Client: The site on this putative endonuclease from Flavobacteriales mixes aromatic and aliphatic side chains with charged ones, across helices, strands and loops. How can a nanobody cover the greasy parts while accommodating the charges?

The target is: MIEFSEGIYTFYVYILTNKRKTVLYTGITNNLHKRLFQHSTKQNENSFTAKYNVEFLIYYEKFGWIHKAIERENEIKNFSRSKKLKLIRCTNPNLDFWNYLFEM

The starting nanobody is: QVQLVESGGGLVRPGGSLRLSCAASGSISSMLALGWYRQAPGKQRELVARINRYGGPKYADSVKGRFTISRDNAKNAVYLQMNSLKPEDTAVYYCNALSDSTRPYDYWGQGTQVTVSS

Predicted structure:
Amino acid sequence: MIEFSEGIYTFYVYILTNKRKTVLYTGITNNLHKRLFQHSTKQNENSFTAKYNVEFLIYYEKFGWIHKAIERENEIKNFSRSKKLKLIRCTNPNLDFWNYLFEM
Amino acid sequence: QVQLVESGGGLVRPGGSLRLSCAASGSISSMLALGWYRQAPGKQRELVARINRYGGPKYADSVKGRFTISRDNAKNAVYLQMNSLKPEDTAVYYCNALSDSTRPYDYWGQGTQVTVSS
């Protein structure tokens, strides 16, 4: 029996943008603080996010179970740009950068 | 569901001080951020001060050095100490709390009027 302690873990499906808000990137992580630091320092310099300076957090959803997070990430990745913006604007109508929520 | 109630607004002469209080109906210790916004007649609502859960305050340039945001988790309250008030500070001031149950969600108070005039 696999131990199910996923209720303790938090999984994030998140959307990043660049400074000018022209690019949208969807990702998944169990540690959004660490992931945002990795994006801001371009620790994977060959990645799409490093190449286009996509580091600014504008949206996320939390999940207690990884399979739900994966399903949601896949769903959002298939959205058109306009559908992603509609989703984001429901909770972040001004596309404010939320990185400060995770700065220690 | 969190309700926010502001108090401490009023009429004050330029150079004076006011302390705004925001009482929350629920725990603020788990909020991602707490803040004060203001809206003057005919203008858009703007950020005045914000504090994240780690105690990192941020201020609008127009209020730096004059305003101080603080929080008291035991009393479920957030405060804005406003010193050296100017007529330009005249506005309705709103308390804001940003929660994170499944995704970020804003709670807003009803606002309190601050008027700075001779």
């Amino acid at each position: 029996m696999i131990e199910f302690s996923e209720g303790i873990y938090t999984f994030y499906v998140y959307i990043l943008t660049n400074k000018r808000k022209t690019v949208l990137y969807t990702g998944i992580t169990n540690n959004l603080h660490k992931r945002l630091f990795q994006h801001s320092t371009k620790q994977n310099e060959n990645s799409f996010t490093a190449k286009y300076n996509v580091e600014f957090l504008i949206y996320y959803e939390k999940f207690g179970w990884i399979h739900k997070a994966i399903e949601r990430e896949n769903e959002i990745k298939n959205f058109s740009r306009s559908k992603k913006l509609k989703l984001i604007r429901c909770t972040n109508p001004n596309l404010d950068f939320w990185n400060y929520l995770f700065e220690m | 569901q969190v309700q926010l109630v502001e108090s401490g607004g009023g009429l004050v002469r330029p150079g004076g001080s006011l302390r705004l209080s925001c009482a929350a109906s629920g725990s603020i210790s788990s909020m991602l951020a707490l803040g004060w916004y203001r809206q003057a007649p005919g203008k858009q609502r703007e950020l005045v001060a914000r504090i994240n859960r780690y105690g990192g305050p941020k201020y609008a340039d127009s209020v730096k050095g004059r305003f101080t945001i603080s929080r008291d988790n035991a009393k479920n309250a957030v405060y804005l100490q406003m010193n050296s008030l100017k007529p330009e500070d005249t506005a309705v001031y709103y308390c804001n709390a940003l929660s994170d149950s499944t995704r970020p969600y804003d709670y807003w108070g009803q606002g309190t009027q601050v008027t700075v005039s001779s």

Consultant: At the outset, CDR1 and CDR2 meet the target's helical Y100 and L101, while CDR3 runs along its strand from Y59 to K62. Numbering is sequential along each chain, with no antibody scheme. All structures and outcomes here come from computation, not from experiment.

Client: Take R to M at position 50 in CDR2, where the arginine lies against the target's Y100.

Consultant: Predicted affinity is much lower, and the design has no reliable pose. Methionine is long and flexible too, so the loss may reflect arginine's flat, charged tip, which suits aromatic rings. The starting design remains the parent, the best so far, on which mutations are made.

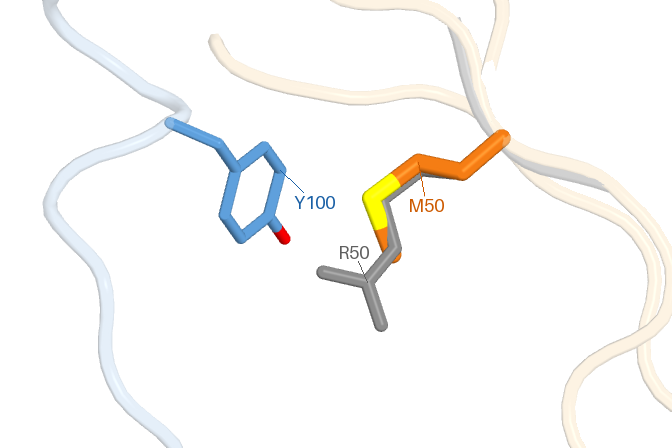
R to M at position 50 near target Y100, overlaid on the parent's pose, with the old side chain gray, the new one orange and target residues blue. Throughout, dashed lines are the polar contacts of just the one model drawn; the text goes by what most predictions agree on, which may be fewer bonds.

Client: What about R to K at position 50, with R to I at position 53? Unlike R50, the binder's R53 has no consistent contact.

Consultant: This is a far poorer predicted binder, with no dependable placement. Positive charge alone may be insufficient at 50, though the second mutation could share the blame.

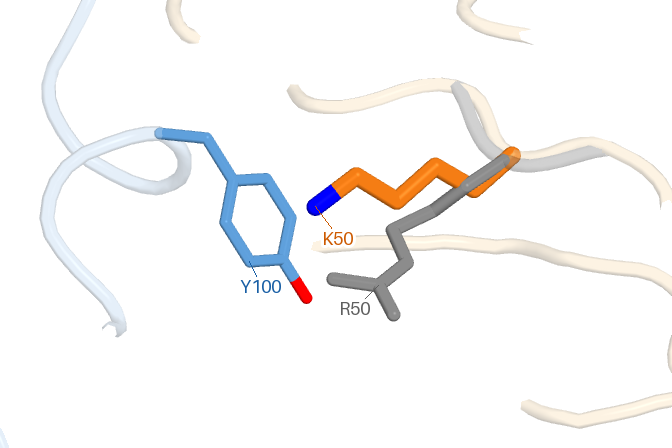
R to K at position 50, overlaid on the parent's pose near target Y100.

Client: And R to K at position 53, with S to G at position 101? That CDR3 serine only grazes the target's K62.

Consultant: The modelled interface deteriorates and the pose is uncertain. Glycine might loosen the loop, but its effect cannot be separated from the lysine's.

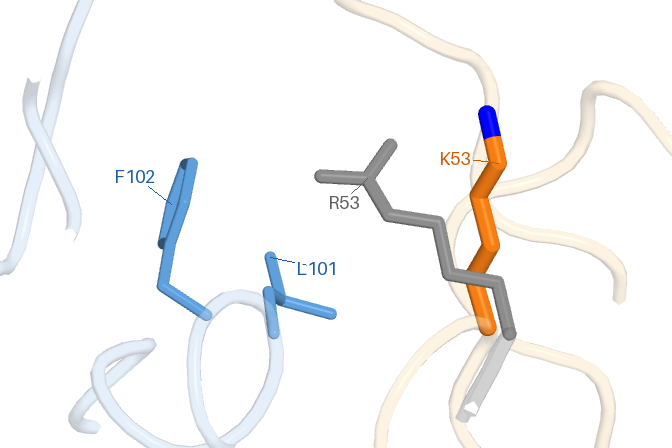
R to K at position 53, overlaid on the parent's pose near target L101 and F102.

Client: Suppose that noncontacting arginine changes alone, R to L at position 53.

Consultant: The design is predicted to bind more weakly, without a trustworthy pose. The arginine seems to contribute something that its contacts do not explain.

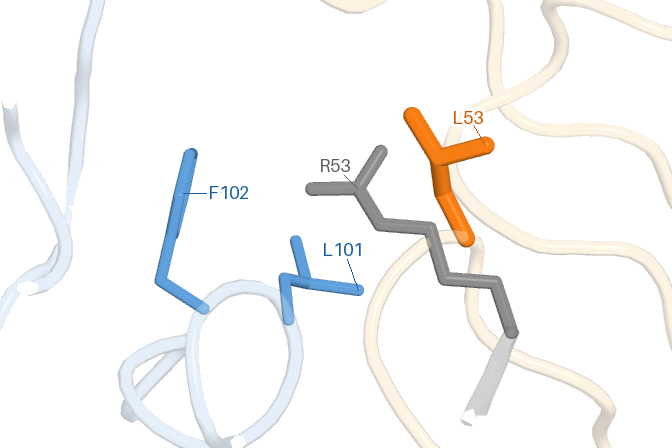
R to L at position 53, with target L101 and F102.

Client: In CDR2, N52 hydrogen-bonds to the backbone of target Y100 and E103, and Y54 rests on target E103 and M104. What of N to D at position 52 with Y to F at position 54?

Consultant: The pair is predicted to diminish binding, and no clear pose emerges. Aspartate cannot donate hydrogen bonds and would bring negative charge near the target's E103, a possible cause, although the lost tyrosine hydroxyl could also matter.

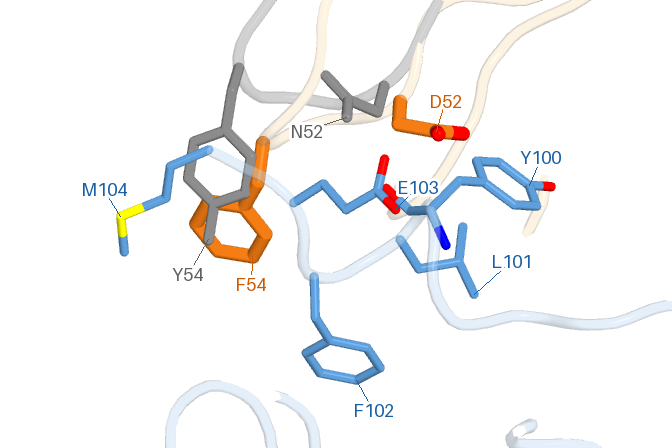
N to D at position 52 and Y to F at position 54, overlaid on the parent's pose near target Y100, E103 and M104.

Client: How does N to I at position 52 fare, replacing that same hydrogen-bonding asparagine?

Consultant: The modelled interface improves greatly, and this becomes the parent. I52 packs against the target's Y100, suggesting that a compact nonpolar group suits this spot better than a polar one. Binder Y54 loses target M104, but CDR3 gains contacts: its L98 meets target W98, its Y105 meets target T91, and its D106 forms a backbone hydrogen bond with that threonine.

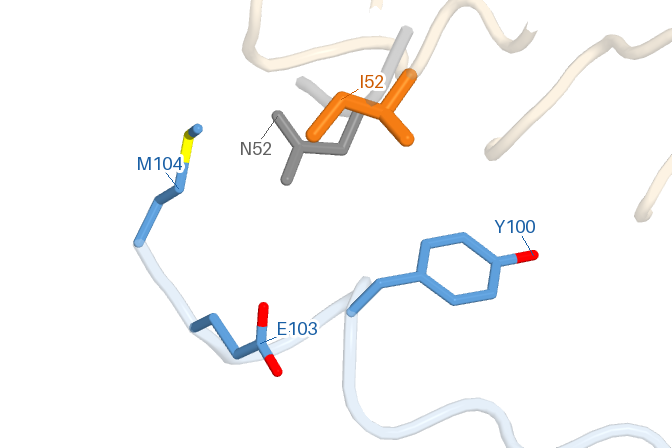
N to I at position 52, with target Y100, E103 and M104.

Client: Consider R to Y at position 50 and G to Q at position 55. The arginine still lies on target Y100, while the CDR2 glycine has no regular contact.

Consultant: Predicted binding is far weaker, and the pose is unresolved. A rigid ring may be a poor substitute for arginine, or the loop may need glycine's freedom.

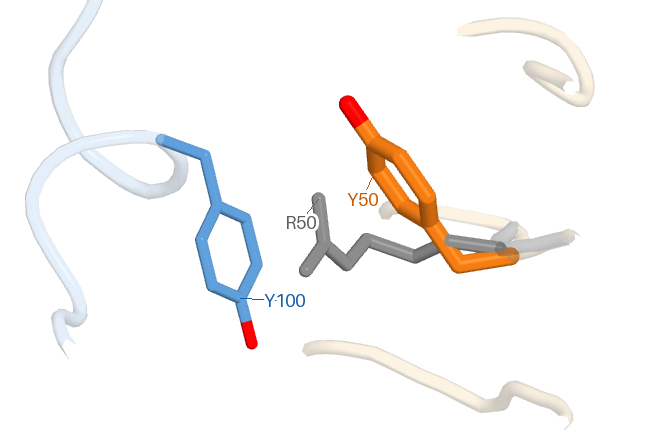
R to Y at position 50, overlaid on the parent's pose near target Y100.

Client: What about L to I at position 32 with K to R at position 58? The CDR1 leucine touches target L101, and the CDR2 lysine has no lasting partner.

Consultant: That makes a poorer predicted binder. I32 still touches target L101, R58 finds no steady partner, and binder D100 gains a hydrogen bond to target Y60. These contacts leave the decline unexplained, though isoleucine's earlier branching may fit less well.

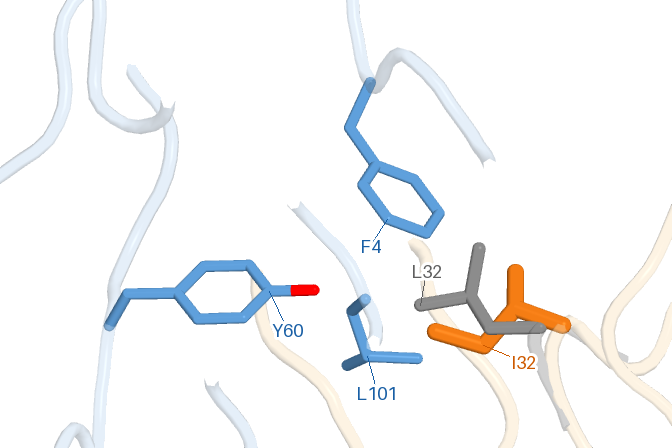
L to I at position 32, with target F4, Y60 and L101.

Client: And I to W at position 52, where isoleucine packs on the target's Y100?

Consultant: Predicted affinity falls sharply, with no convincing pose. The indole is probably too bulky for a space that accommodates isoleucine, so being nonpolar is not enough.

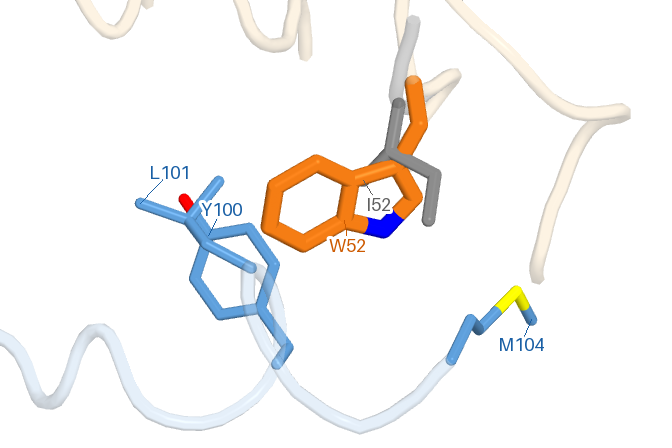
I to W at position 52, overlaid on the parent's pose near target Y100, L101 and M104.

Client: Take L to F at position 32 and S to V at position 101. The leucine meets target L101, and the serine brushes target K62.

Consultant: The modelled interface deteriorates severely, and the nanobody cannot be placed with confidence. Both side chains grow, so either could crowd its surroundings.

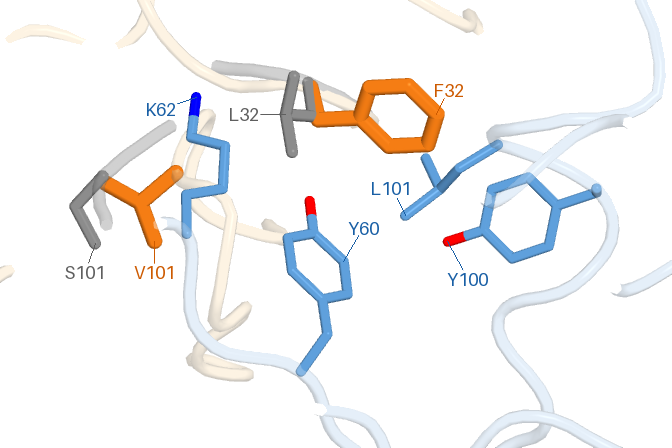
L to F at position 32 and S to V at position 101, overlaid on the parent's pose near target Y60, K62, Y100 and L101.

Client: In CDR3, D106 bonds backbone to backbone with target T91, packs on target W98 and sits near the like-charged target D96. What does D to N at position 106 do?

Consultant: It is predicted to diminish binding. N106 keeps the backbone bond and the packing, sheds the charge and adds hydrogen bonds to target N92 and D96. That looks favorable on paper, so the contacts do not account for the result.

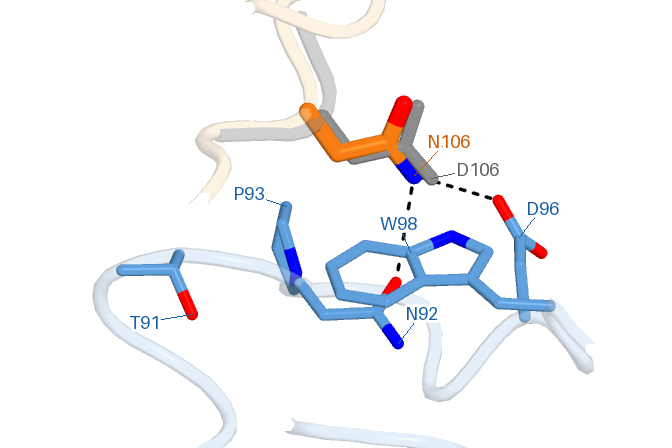
D to N at position 106, with target T91, N92, D96 and W98.

Client: What about D to E at position 106, at that same spot, with G to R at position 56, a CDR2 glycine with no stable contact?

Consultant: This design is predicted to bind more tightly and takes over as parent. E106 keeps the backbone bond, packs against target D96 despite their like charges, and hydrogen-bonds to target W98. R56 has no regular partner. Glutamate's extra reach may help, but this pair alone cannot assign the credit.

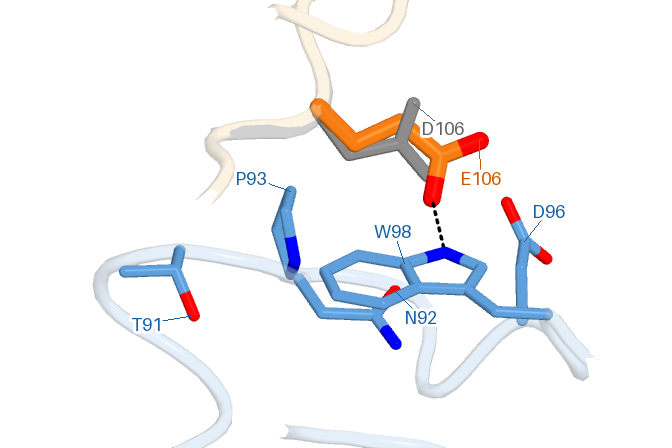
D to E at position 106, with target T91, D96 and W98.

Client: Then E to N at position 106, replacing the glutamate that touches target T91, D96 and W98?

Consultant: Predicted affinity is much lower. Asparagine keeps the backbone bond and hydrogen-bonds to target N92 and D96, but merely packs on W98, while binder Y105 loses target C90. The bond to the tryptophan may be worth more than the new ones.

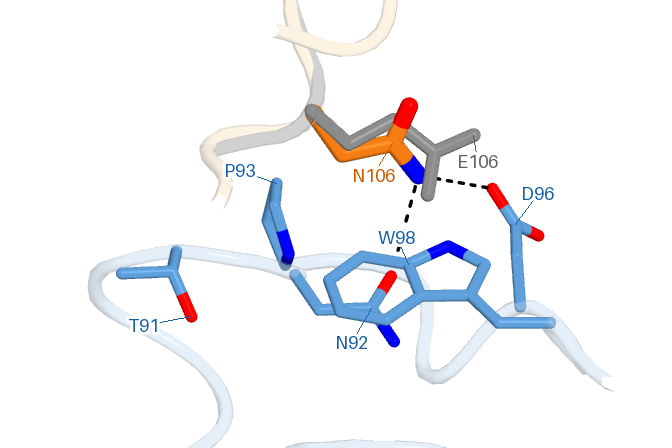
E to N at position 106, with target T91, N92, D96 and W98.

Client: Consider Y to D at position 54 with R to P at position 103. The tyrosine now lacks a steady contact. The CDR3 arginine packs on target Y59, E61 and T91, hydrogen-bonds to Y59 and forms a salt bridge with E61, close to the target's positive R72.

Consultant: The result is a better predicted binder and the new parent. P103 packs on the same three residues without the polar bonds, and D54 makes no consistent contact. Binder T102 now packs on target K62 and bonds to its backbone through the side chain instead of the main chain, while binder Y105 loses target C90. Proline may stiffen the loop and relieve repulsion from target R72, though the aspartate could contribute too.

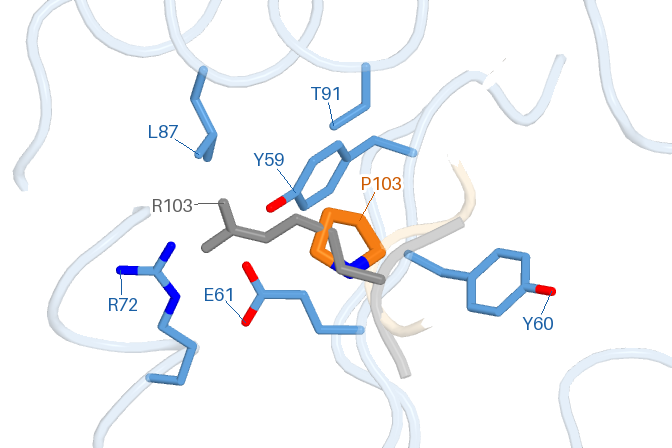
R to P at position 103, with target Y59, E61, R72 and T91.

Client: What of T to S at position 102 and Y to K at position 105? The threonine holds target K62, and the tyrosine lies against target T91.

Consultant: Predicted affinity is about the same, so the parent stays. Both replacements preserve those contacts, and binder E106 shifts its packing from target D96 to N92. A hydroxyl at 102 and a long side chain at 105 may suffice.

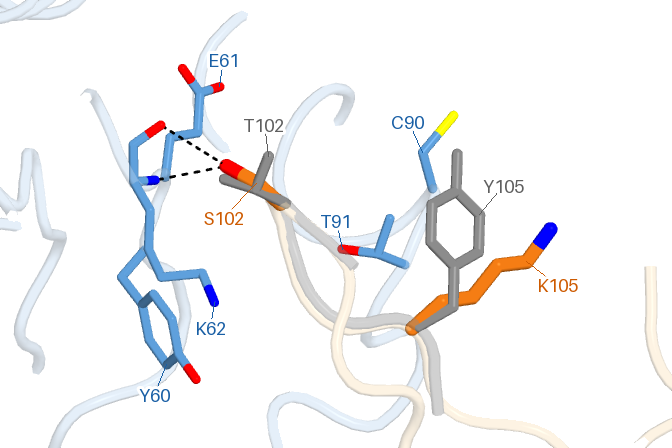
T to S at position 102 and Y to K at position 105, with target K62 and T91.

Client: And E to D at position 106 alone, where glutamate bonds to target T91 and W98 and packs on D96?

Consultant: The modelled interface deteriorates. Aspartate retains the charge and the backbone bond, but loses the packing on target D96 and touches W98 without a hydrogen bond. This isolates an advantage for glutamate, probably its length.

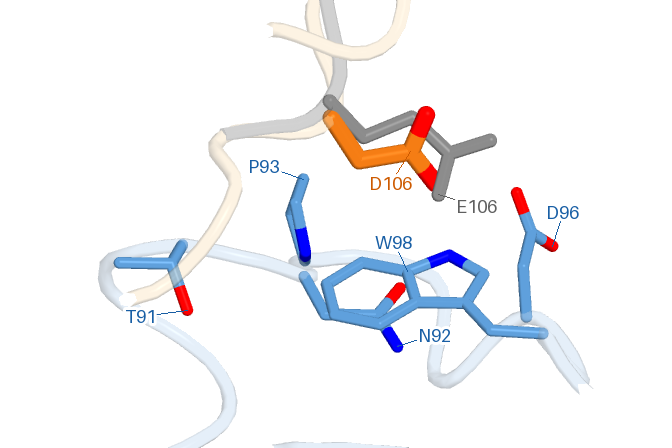
E to D at position 106, with target T91, D96 and W98.

Client: Suppose T to S at position 102, against target K62, comes with E to G at position 106, beside target T91, D96 and W98.

Consultant: The design is predicted to bind far more weakly and has no settled pose. Serine was tolerated in another pairing, so suspicion falls on glycine, which removes the side chain and may slacken the loop.

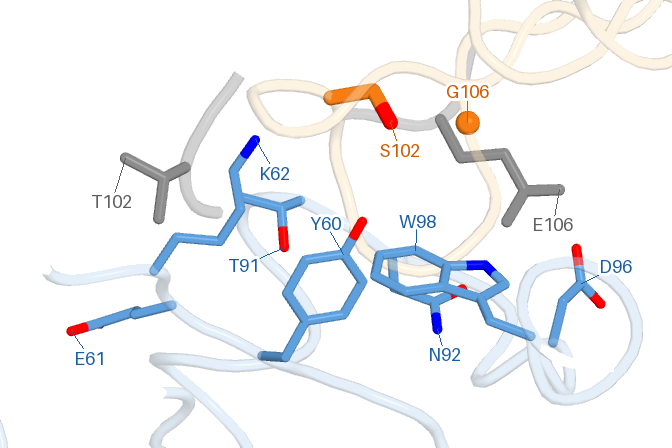
T to S at position 102 and E to G at position 106, overlaid on the parent's pose near target K62, T91, D96 and W98.

Client: How does E to N at position 106 fare in this parent, with P103 present and the glutamate still bonded to target T91 and W98?

Consultant: It is a much poorer predicted binder. The pose shifts, N106 has no persistent contact, and binder T102 no longer packs on target K62. The glutamate seems to help hold the whole loop in place.

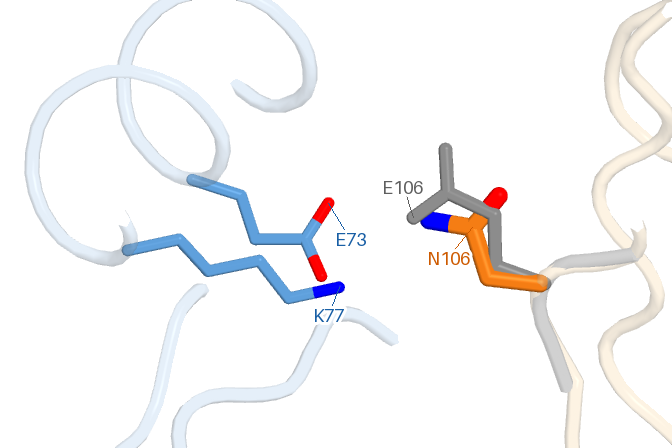
E to N at position 106, with the parent overlaid on the new pose and target E73 and K77 drawn.

Client: Which design is best overall?

Consultant: The one carrying N to I at position 52, Y to D at position 54, G to R at position 56, R to P at position 103 and D to E at position 106. Its predicted affinity is far higher than the starting design's, and its interface is modelled with confidence.

Its sequence is: QVQLVESGGGLVRPGGSLRLSCAASGSISSMLALGWYRQAPGKQRELVARIIRDGRPKYADSVKGRFTISRDNAKNAVYLQMNSLKPEDTAVYYCNALSDSTPPYEYWGQGTQVTVSS

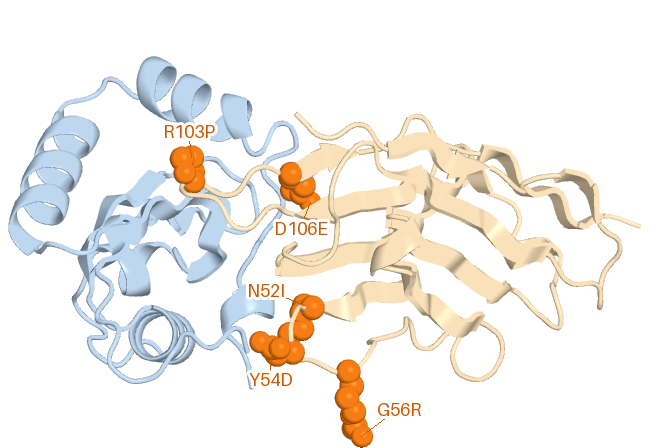
The final complex, with the target pale blue, the binder pale orange and the side chains that differ from the start as orange spheres.

Client: So what does this target want from a binder?

Consultant: The predictions favor close packing on the target's Y100 by binder A33, R50 and a compact nonpolar I52, with binder L32 and L98 covering target L101. Along the target's strand, they favor a CDR3 with D100 paired to target K62, a small hydroxyl side chain at 102, and prolines at 103 and 104, although P103 is only seen together with D54. At binder 106 they favor glutamate, which bonds to the backbone of target T91 and reaches target W98. Binder 105 appears to accept tyrosine or lysine.

They disfavor replacing binder R50 or R53, tryptophan at 52, and shorter or neutral residues at 106, and, less certainly, other shapes at 32. At this site, fit and reach appear to count for more than adding hydrogen bonds.